User: Which surface does this minibinder cover on its target, a TerB family tellurite resistance protein from a Myxococcales bacterium?

Target: MDAKLATCLLYTKVLTADGMMTENERAFLEQAMKHHGLTAEDRQKVLDLEGWDRAESALKSLDRESKERIVADLLDAASADGRLSPLEVATVKAIARDLGVET

Starting binder: SYLSIEISFVRKKLRRIDNLLDKFEEMEEEDDDDDDEDFRRYMIRVLRRSKSDLEAELAFLEAQA

Here is the predicted structure of the unmutated complex.
């Protein structure tokens, strides 16, 4: 699984942690997919959460600096609607722990 | 243009990171749980690093505008 696809799948996991994405959160996801240069096929996988269960595994081989940049990007996603949901933050914490970079 | 789109993306991201840092730094005095405090400090370190990288990227992009 490509790292850019995996990163965007994690955005969707964080953004749907407490239910449906808000309009601002969807706009964030669309802009992020465009910025990462996803193909139309990969964009559809992100929107459908296809392969999300493999996204963290795909990112575990990255160096610590790259993993921490992804954690920063997930926190950015969690704040996309101007609020910081405790459940979305908890989801980011769980991902950081699974990547082995917490602390 | 590609350049102006990228500058706008980085500027919006920096604004959100500054807001996040403000929120996490304000929470410091309200939470006594050592595990939650450790994660809060971790998040602040990660966000400050990302902010520094993005500021350098923005300066580079603006120099090309």
């Amino acid at each position: 699984m490509d790292a850019k696809l995996a990163t965007c799948l994690l955005y969707t996991k964080v953004l749907t942690a407490d239910g449906m994405m808000t309009e601002n959160e969807r706009a964030f996801l669309e802009q992020a997919m465009k910025h990462h240069g996803l193909t139309a096929e990969d964009r559809q996988k992100v929107l459908d959460l296809e392969g999300w269960d493999r996204a963290e595994s795909a990112l575990k081989s990255l160096d610590r600096e790259s993993k921490e940049r992804i954690v920063a990007d997930l926190l950015d996603a969690a704040s996309a609607d101007g609020r910081l949901s405790p459940l979305e933050v908890a989801t980011v914490k769980a991902i950081a722990r699974d990547l082995g970079v917490e602390t | 243009s590609y350049l102006s789109i990228e500058i706008s993306f980085v500027r919006k991201k920096l604004r959100r990171i500054d807001n996040l840092l403000d929120k996490f730094e304000e929470m410091e005095e309200e939470d006594d749980d050592d595990d939650d405090e450790d994660f809060r400090r971790y998040m602040i370190r990660v966000l400050r690093r990302s902010k520094s990288d993005l500021e350098a990227e923005l300066a580079f992009l603006e120099a090309q505008a």

Model: It covers a mostly helical surface, where the target's nonpolar Val71, Ala72, Leu75 and Leu84 are bordered by charged Glu68, Arg69, Asp73, Asp76 and Lys93. The binder's first helix also reaches the target's Phe28, Gln31 and His35, and its second reaches the target's tail, Val101 to Thr103. All structures and binding outcomes here are computed predictions, not measurements.

User: Call the best design so far the incumbent, and make each swap on that binder. What do Arg16→Asn, Tyr42→Phe and Arg49→Ser do?

Model: Predicted affinity falls sharply. Arg16 lies against the target's Phe28 and forms a salt bridge with Asp76, whereas the shorter, neutral Asn hydrogen-bonds to Asp76 and Ser79. Phe42 keeps a ring but loses tyrosine's hydrogen bonds to the target's Glu68 and Val101 backbone. Position 49 has no steady partner either way. No single swap can be blamed.

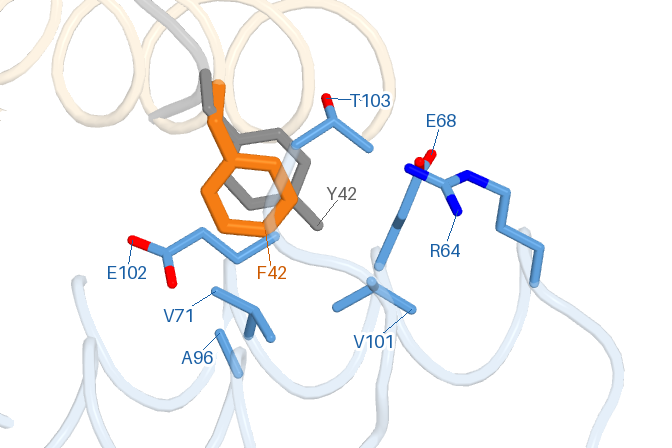
Tyr42→Phe, with the old side chain gray, the new one orange, and target residues including Glu68, Val71 and Val101 blue. Here and below, any dashes link polar atoms that lie close in one sampled model; the description keeps to bonds found in a majority of the models.

User: What about Leu20→Gly with Tyr42→Ser?

Model: This design is much less likely to bind, by the model, and has no reliable placement. Glycine removes the side chain that covers the target's Leu75, Ser79 and Leu84, and serine removes the ring beside its tail. Both helices probably lose buried surface.

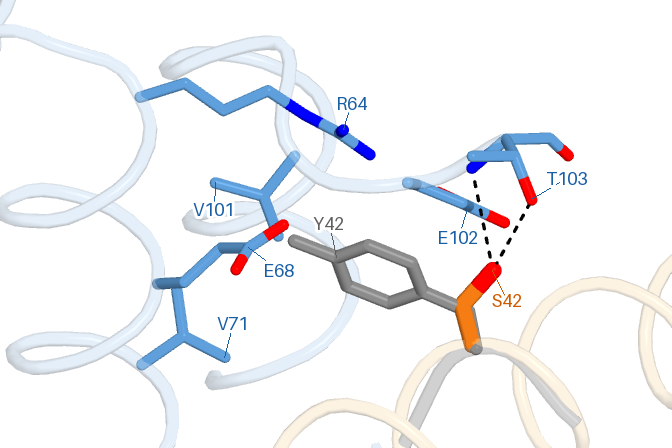
Tyr42→Ser beside the target's Glu68, Val71 and Val101.

User: And Lys13→Ala, Phe24→Lys and Leu47→Asp?

Model: They are expected to hurt badly, and the binder's position becomes uncertain. In the incumbent, Lys13 pairs with the target's Asp73 and Asp76, Phe24 touches its Leu84, and Leu47 meets its Ala72 and Leu75. Removing salt bridges while placing charges against nonpolar surface plausibly explains the loss.

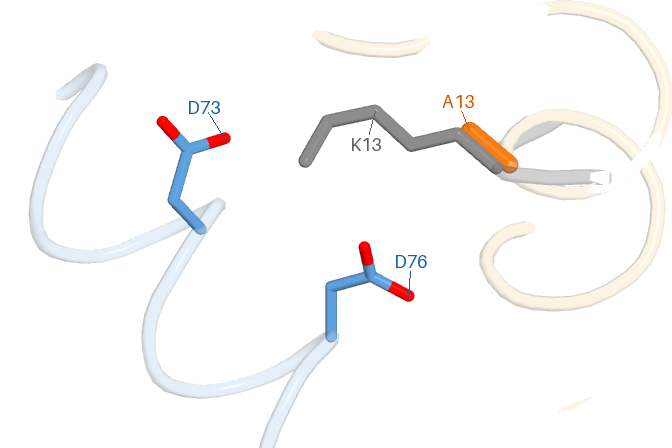
Lys13→Ala, overlaid on the incumbent's pose, near the target's Asp73 and Asp76.

User: How do Lys13→Ser and Arg49→Ser fare?

Model: The pair is predicted to destabilize the complex greatly, leaving no dependable structure. Serine cannot replace lysine's charge beside the target's Asp73 and Asp76. The binder's Arg49 has no steady contact here, but its removal may matter too.

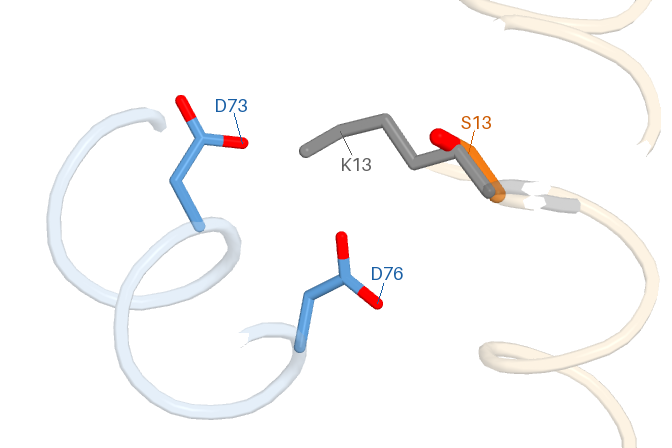
Lys13→Ser, overlaid on the incumbent's pose, near the target's Asp73 and Asp76.

User: What follows from Leu20→Thr and Tyr42→Arg?

Model: A large drop in predicted affinity. The smaller Thr20 keeps the target's Leu84 but loses Leu75 and Ser79. Arg42 forms a salt bridge with the target's Glu68, yet also approaches its Arg64, where repulsion may offset that attraction.

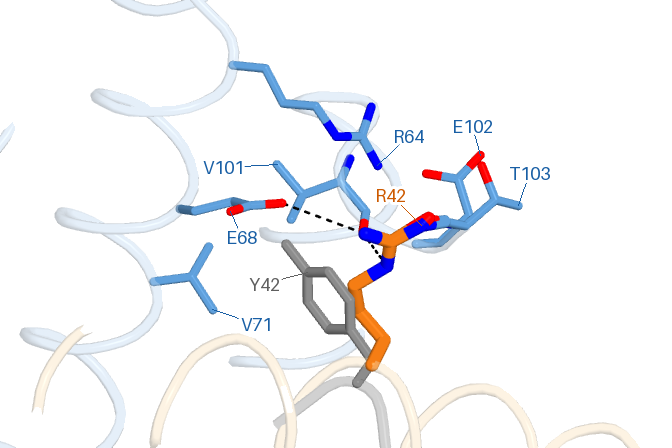
Tyr42→Arg among the target's Arg64, Glu68 and Val101.

User: Suppose the swaps are Arg45→Ile and Asp53→Trp?

Model: They are expected to reduce affinity. Arg45 only grazes the target's Thr103, and isoleucine finds no steady partner. Trp53 rests against the target's Arg69 where aspartate makes a salt bridge, suggesting that charge suits this spot better than bulk.

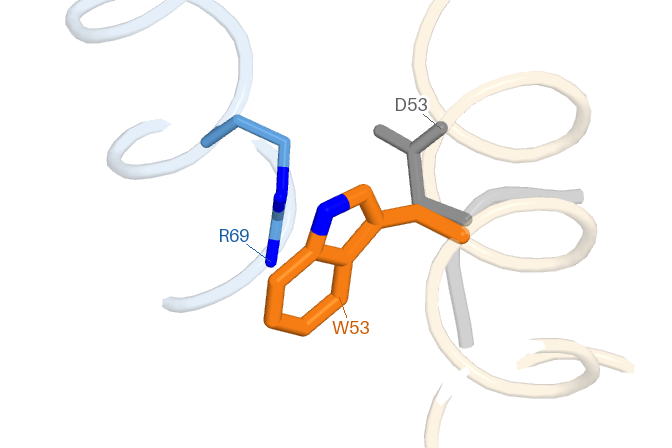
Asp53→Trp beside the target's Arg69.

User: What about Phe39→Trp and Arg45→Met?

Model: Predicted affinity hardly moves. The larger ring lies against the same target residues, Lys93 and Glu102, while Met45 merely brushes the target's Glu68. The binder's Asp36 loses its salt bridge to Lys93 without evident net cost. The incumbent stays.

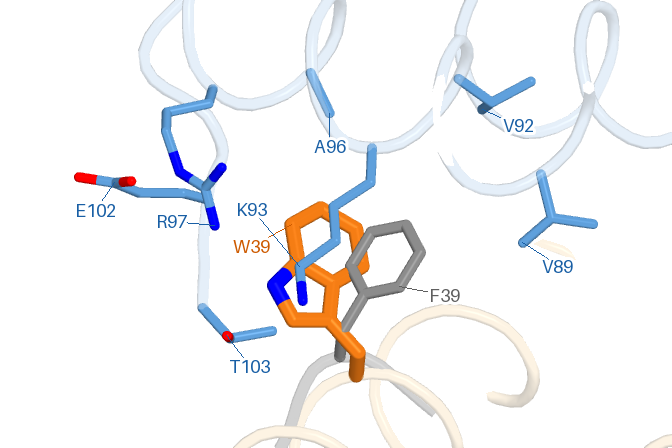
Phe39→Trp near the target's Lys93, Arg97 and Glu102.

User: And Leu20→Tyr with Phe39→Tyr?

Model: By the model, binding becomes far less likely, with no trustworthy arrangement. Tyrosine may be too bulky or polar for Leu20's place between the target's Leu75 and Leu84, though the hydroxyl added at binder position 39 could also contribute.

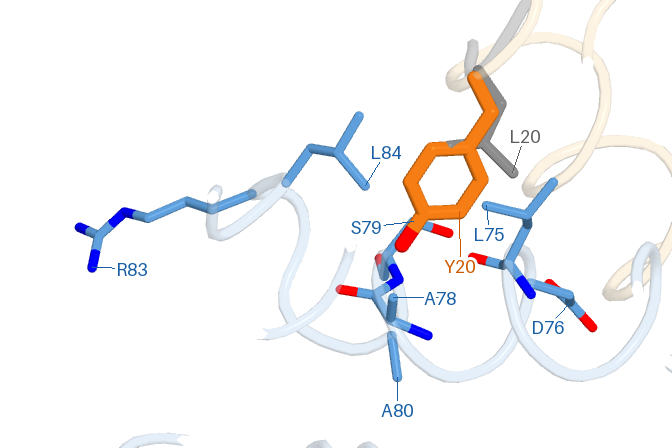
Leu20→Tyr, overlaid on the incumbent's pose, near the target's Leu75, Ser79 and Leu84.

User: How about Leu20→Phe and Leu47→Glu?

Model: This design is expected to lose affinity. Phe20 retains only the target's Leu84, so a larger hydrophobic group need not fit better. Glu47 loses the target's Ala72 and brings a charge beside its Leu75, probably a poor match.

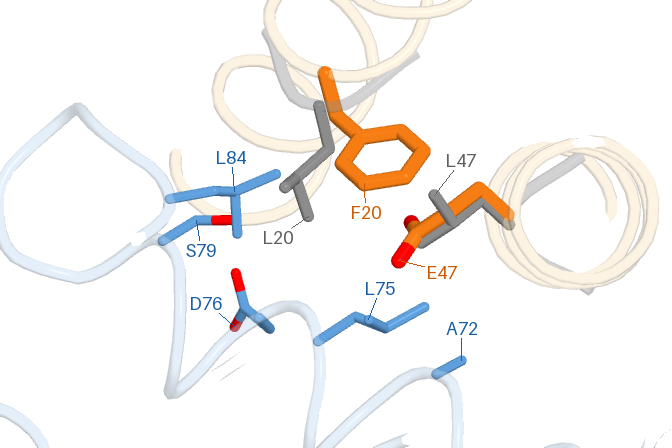
Leu20→Phe and Leu47→Glu against the target's Ala72, Leu75 and Leu84.

User: What do Tyr42→Phe and Met43→Phe do?

Model: Predicted affinity rises, and this design becomes the incumbent. Met43 touches the target's Leu75 and Val89, whereas Phe43 spans Val71, Leu75, Val92 and Lys93, plausibly filling that largely nonpolar patch better. Phe42 gives up its hydrogen bonds and adds contact with Val71, while the binder's Arg45 pairs with the target's Glu68. The gain belongs to the swaps jointly.

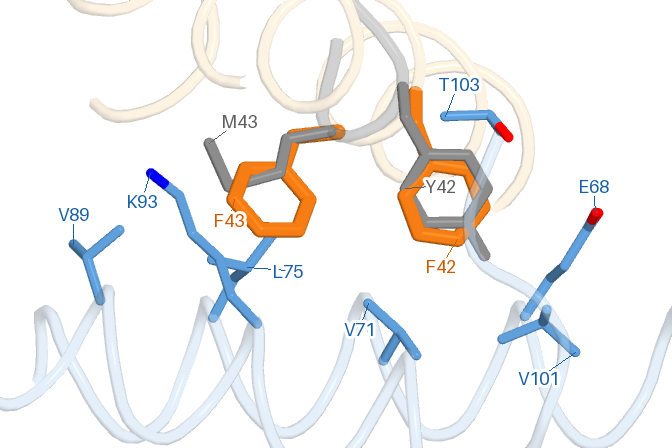
Tyr42→Phe and Met43→Phe against the target's Val71, Leu75, Lys93 and Val101.

User: From there, what about Phe39→Thr and Phe43→Tyr?

Model: Expected affinity is about level, so neither is kept. Phe39 rests on the target's Lys93, Arg97 and Glu102, while threonine just skims Lys93. Tyr43 keeps the target's Val71 and Leu75, loses Val92 and hydrogen-bonds to the Lys93 backbone. Polar gains may balance lost packing.

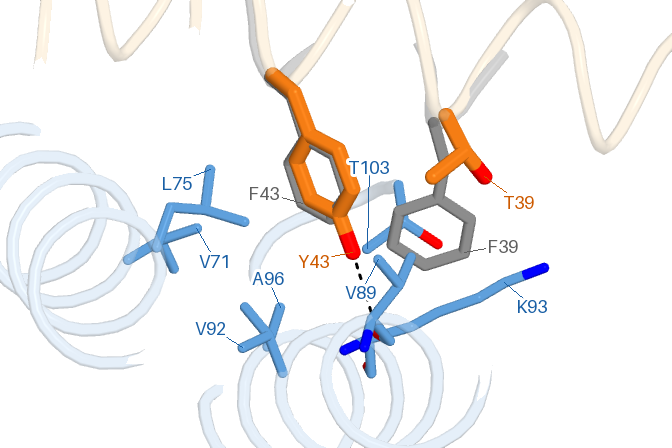
Phe43→Tyr and Phe39→Thr near the target's Val71, Leu75 and Lys93.

User: And Phe9→Tyr with Phe39→Thr?

Model: Together they are expected to enhance affinity, and both carry forward. Tyr9 lies on the target's Gln31 and His35, as phenylalanine does. With Phe43 as its neighbor, Thr39 now hydrogen-bonds to the target's Lys93 and Glu102. A small hydroxyl group may suit this charged edge, though its effect is not isolated.

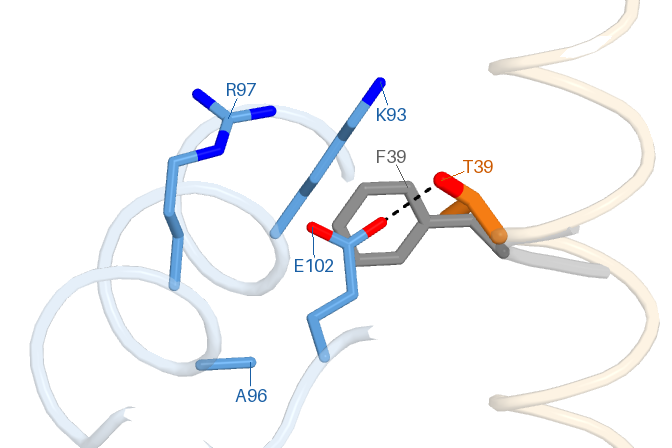
Phe39→Thr beside the target's Lys93 and Glu102.

User: What happens with Asp33→Gly and Ser50→Lys?

Model: They are predicted to destabilize the complex. Ser50 scarcely reaches the target's Ala72, while lysine lies against it and pairs with the target's Asp73. Position 33, in the binder's loop, has no steady contact either way. The contacts do not explain this loss.

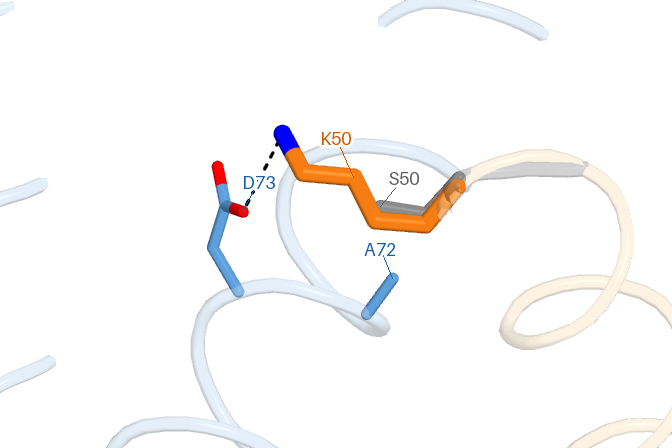
Ser50→Lys beside the target's Ala72 and Asp73.

User: How do Lys13→Ser, Lys23→His and Asp53→Glu fare?

Model: They are expected to help, and all join the incumbent. Ser13 trades salt bridges with the target's Asp73 and Asp76 for a hydrogen bond to Asp76. His23 settles against the target's Leu84, which lysine only grazes, and Glu53 preserves the pairing with its Arg69. Elsewhere, the binder's Phe42 gains the target's Ala96, and the binder's Arg49 pairs with the target's Glu68. Ser13 is thus tolerated here, despite the earlier result alongside Arg49→Ser, but no swap earns the credit alone.

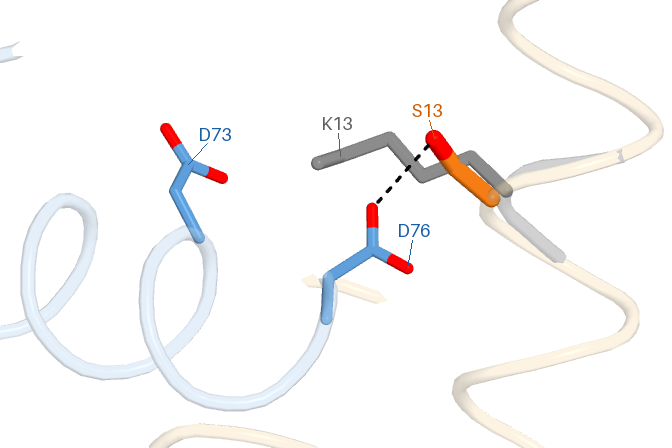
Lys13→Ser beside the target's Asp73 and Asp76.

User: What about Arg15→Ile, Asp33→Gly and Asp38→Ala?

Model: Predicted affinity is essentially unchanged, and the incumbent stays. Binder positions 15 and 33 have no lasting target contact, and Ala38 gives up only a glancing touch on the target's Thr103.

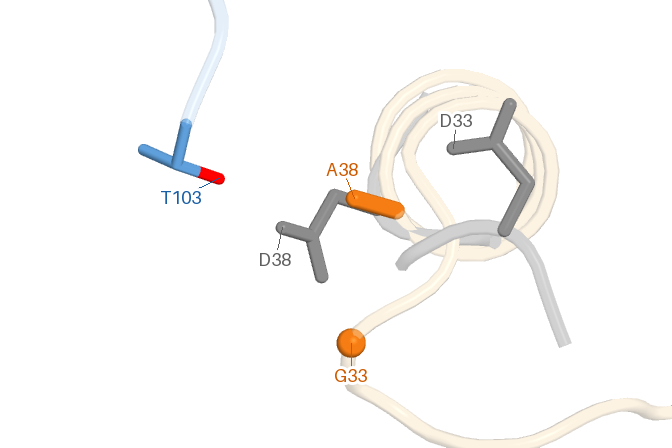
Asp38→Ala and Asp33→Gly, with the target's Thr103.

User: And Ile5→Phe, Arg16→Ala and Phe42→Ala?

Model: Predicted affinity falls steeply, and no reliable complex emerges. Ile5 is marginal, just reaching the target's Lys34. The alanines seem likelier causes, removing Arg16's hold on the target's Phe28 and Asp76 and the ring covering its Val71, Ala96 and Val101.

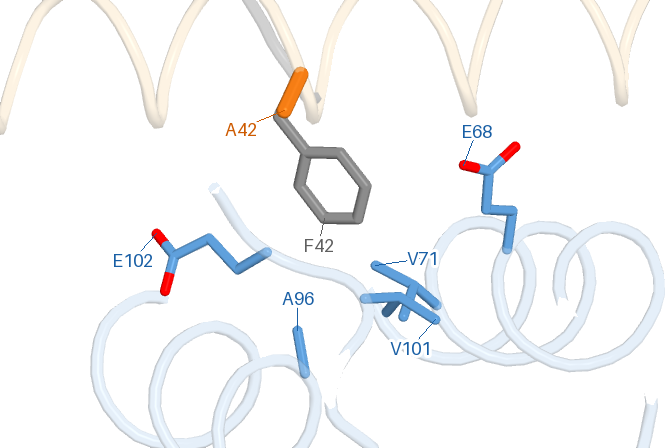
Phe42→Ala, overlaid on the incumbent's pose, near the target's Val71, Ala96 and Val101.

User: What do Asp35→Glu and Ser52→Ala change?

Model: The design is about as likely to bind, by the model, and is not adopted. The longer Glu35 pairs with the target's Arg97 as well as Lys93, but the binder's Thr39 loses its hydrogen bond to Lys93, perhaps an even exchange. Position 52 stays without a steady partner.

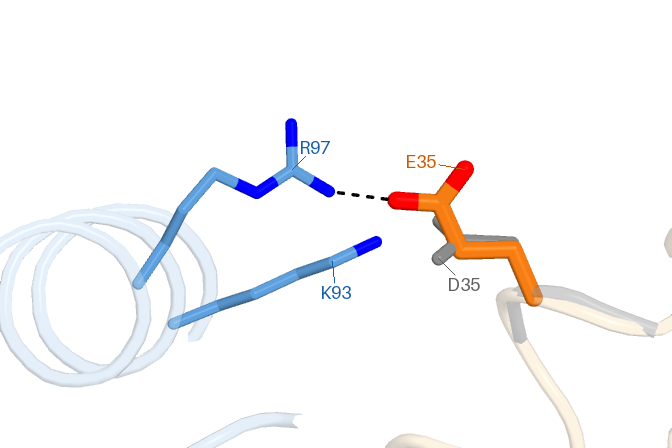
Asp35→Glu near the target's Lys93 and Arg97.

User: What if Asp35→Glu comes with Leu21→Ile?

Model: That is expected neither to help nor to hurt, so the incumbent remains. Glu35 keeps the salt bridge to the target's Lys93 and lies along it, but stays near the like-charged Glu102. The binder's Thr39 again loses its bond to Lys93, and position 21 makes no steady contact.

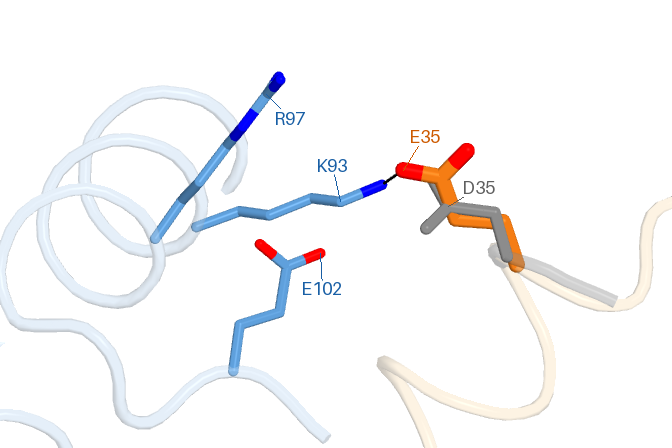
Asp35→Glu near the target's Lys93, Arg97 and Glu102.

User: And Arg15→Ile with Glu29→Gly?

Model: Predicted affinity holds steady, and neither is kept. These binder positions, in the first helix and the loop, have no persistent target contact before or after, which fits the result.

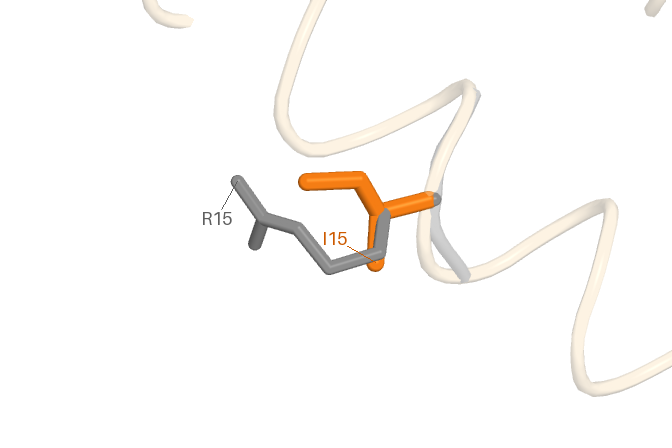
Arg15→Ile, with no target residue close enough to draw.

User: Which design is best overall?

Model: The incumbent carrying Phe9→Tyr, Lys13→Ser, Lys23→His, Phe39→Thr, Tyr42→Phe, Met43→Phe and Asp53→Glu. Its predicted affinity is far above the starting binder's, and its interface is modelled with confidence.

Its sequence: SYLSIEISYVRKSLRRIDNLLDHFEEMEEEDDDDDDEDTRRFFIRVLRRSKSELEAELAFLEAQA

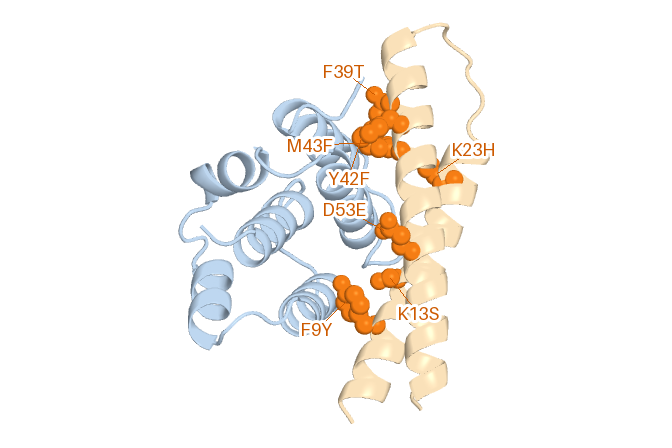
The whole final complex, with the target pale blue, the binder pale orange, and side chains that differ from the start as orange spheres.

User: So what does this target want from a binder?

Model: The predictions favor a closely fitted nonpolar center, although grouped swaps make each preference an inference. That means phenylalanines at binder positions 42 and 43 over the target's Val71, Leu75, Val92, Ala96 and Val101, and leucines at 20 and 47 flanking its Leu75. The rings of the binder's His23 and Phe24 cover the target's Leu84, and an aromatic at 9 covers its Gln31 and His35.

Around this center, they favor complementary polar groups: Arg16 and Ser13 for the target's Asp76, Arg45 and Arg49 for its Glu68, an acid at 53 for its Arg69, and Thr39 with an acid at 35 for its Lys93.

They disfavor designs that shrink or enlarge Leu20, put a small or positive residue at 42 or an acid at 47, or remove Arg16 or Arg49. An added salt bridge alone is no assurance of higher predicted affinity.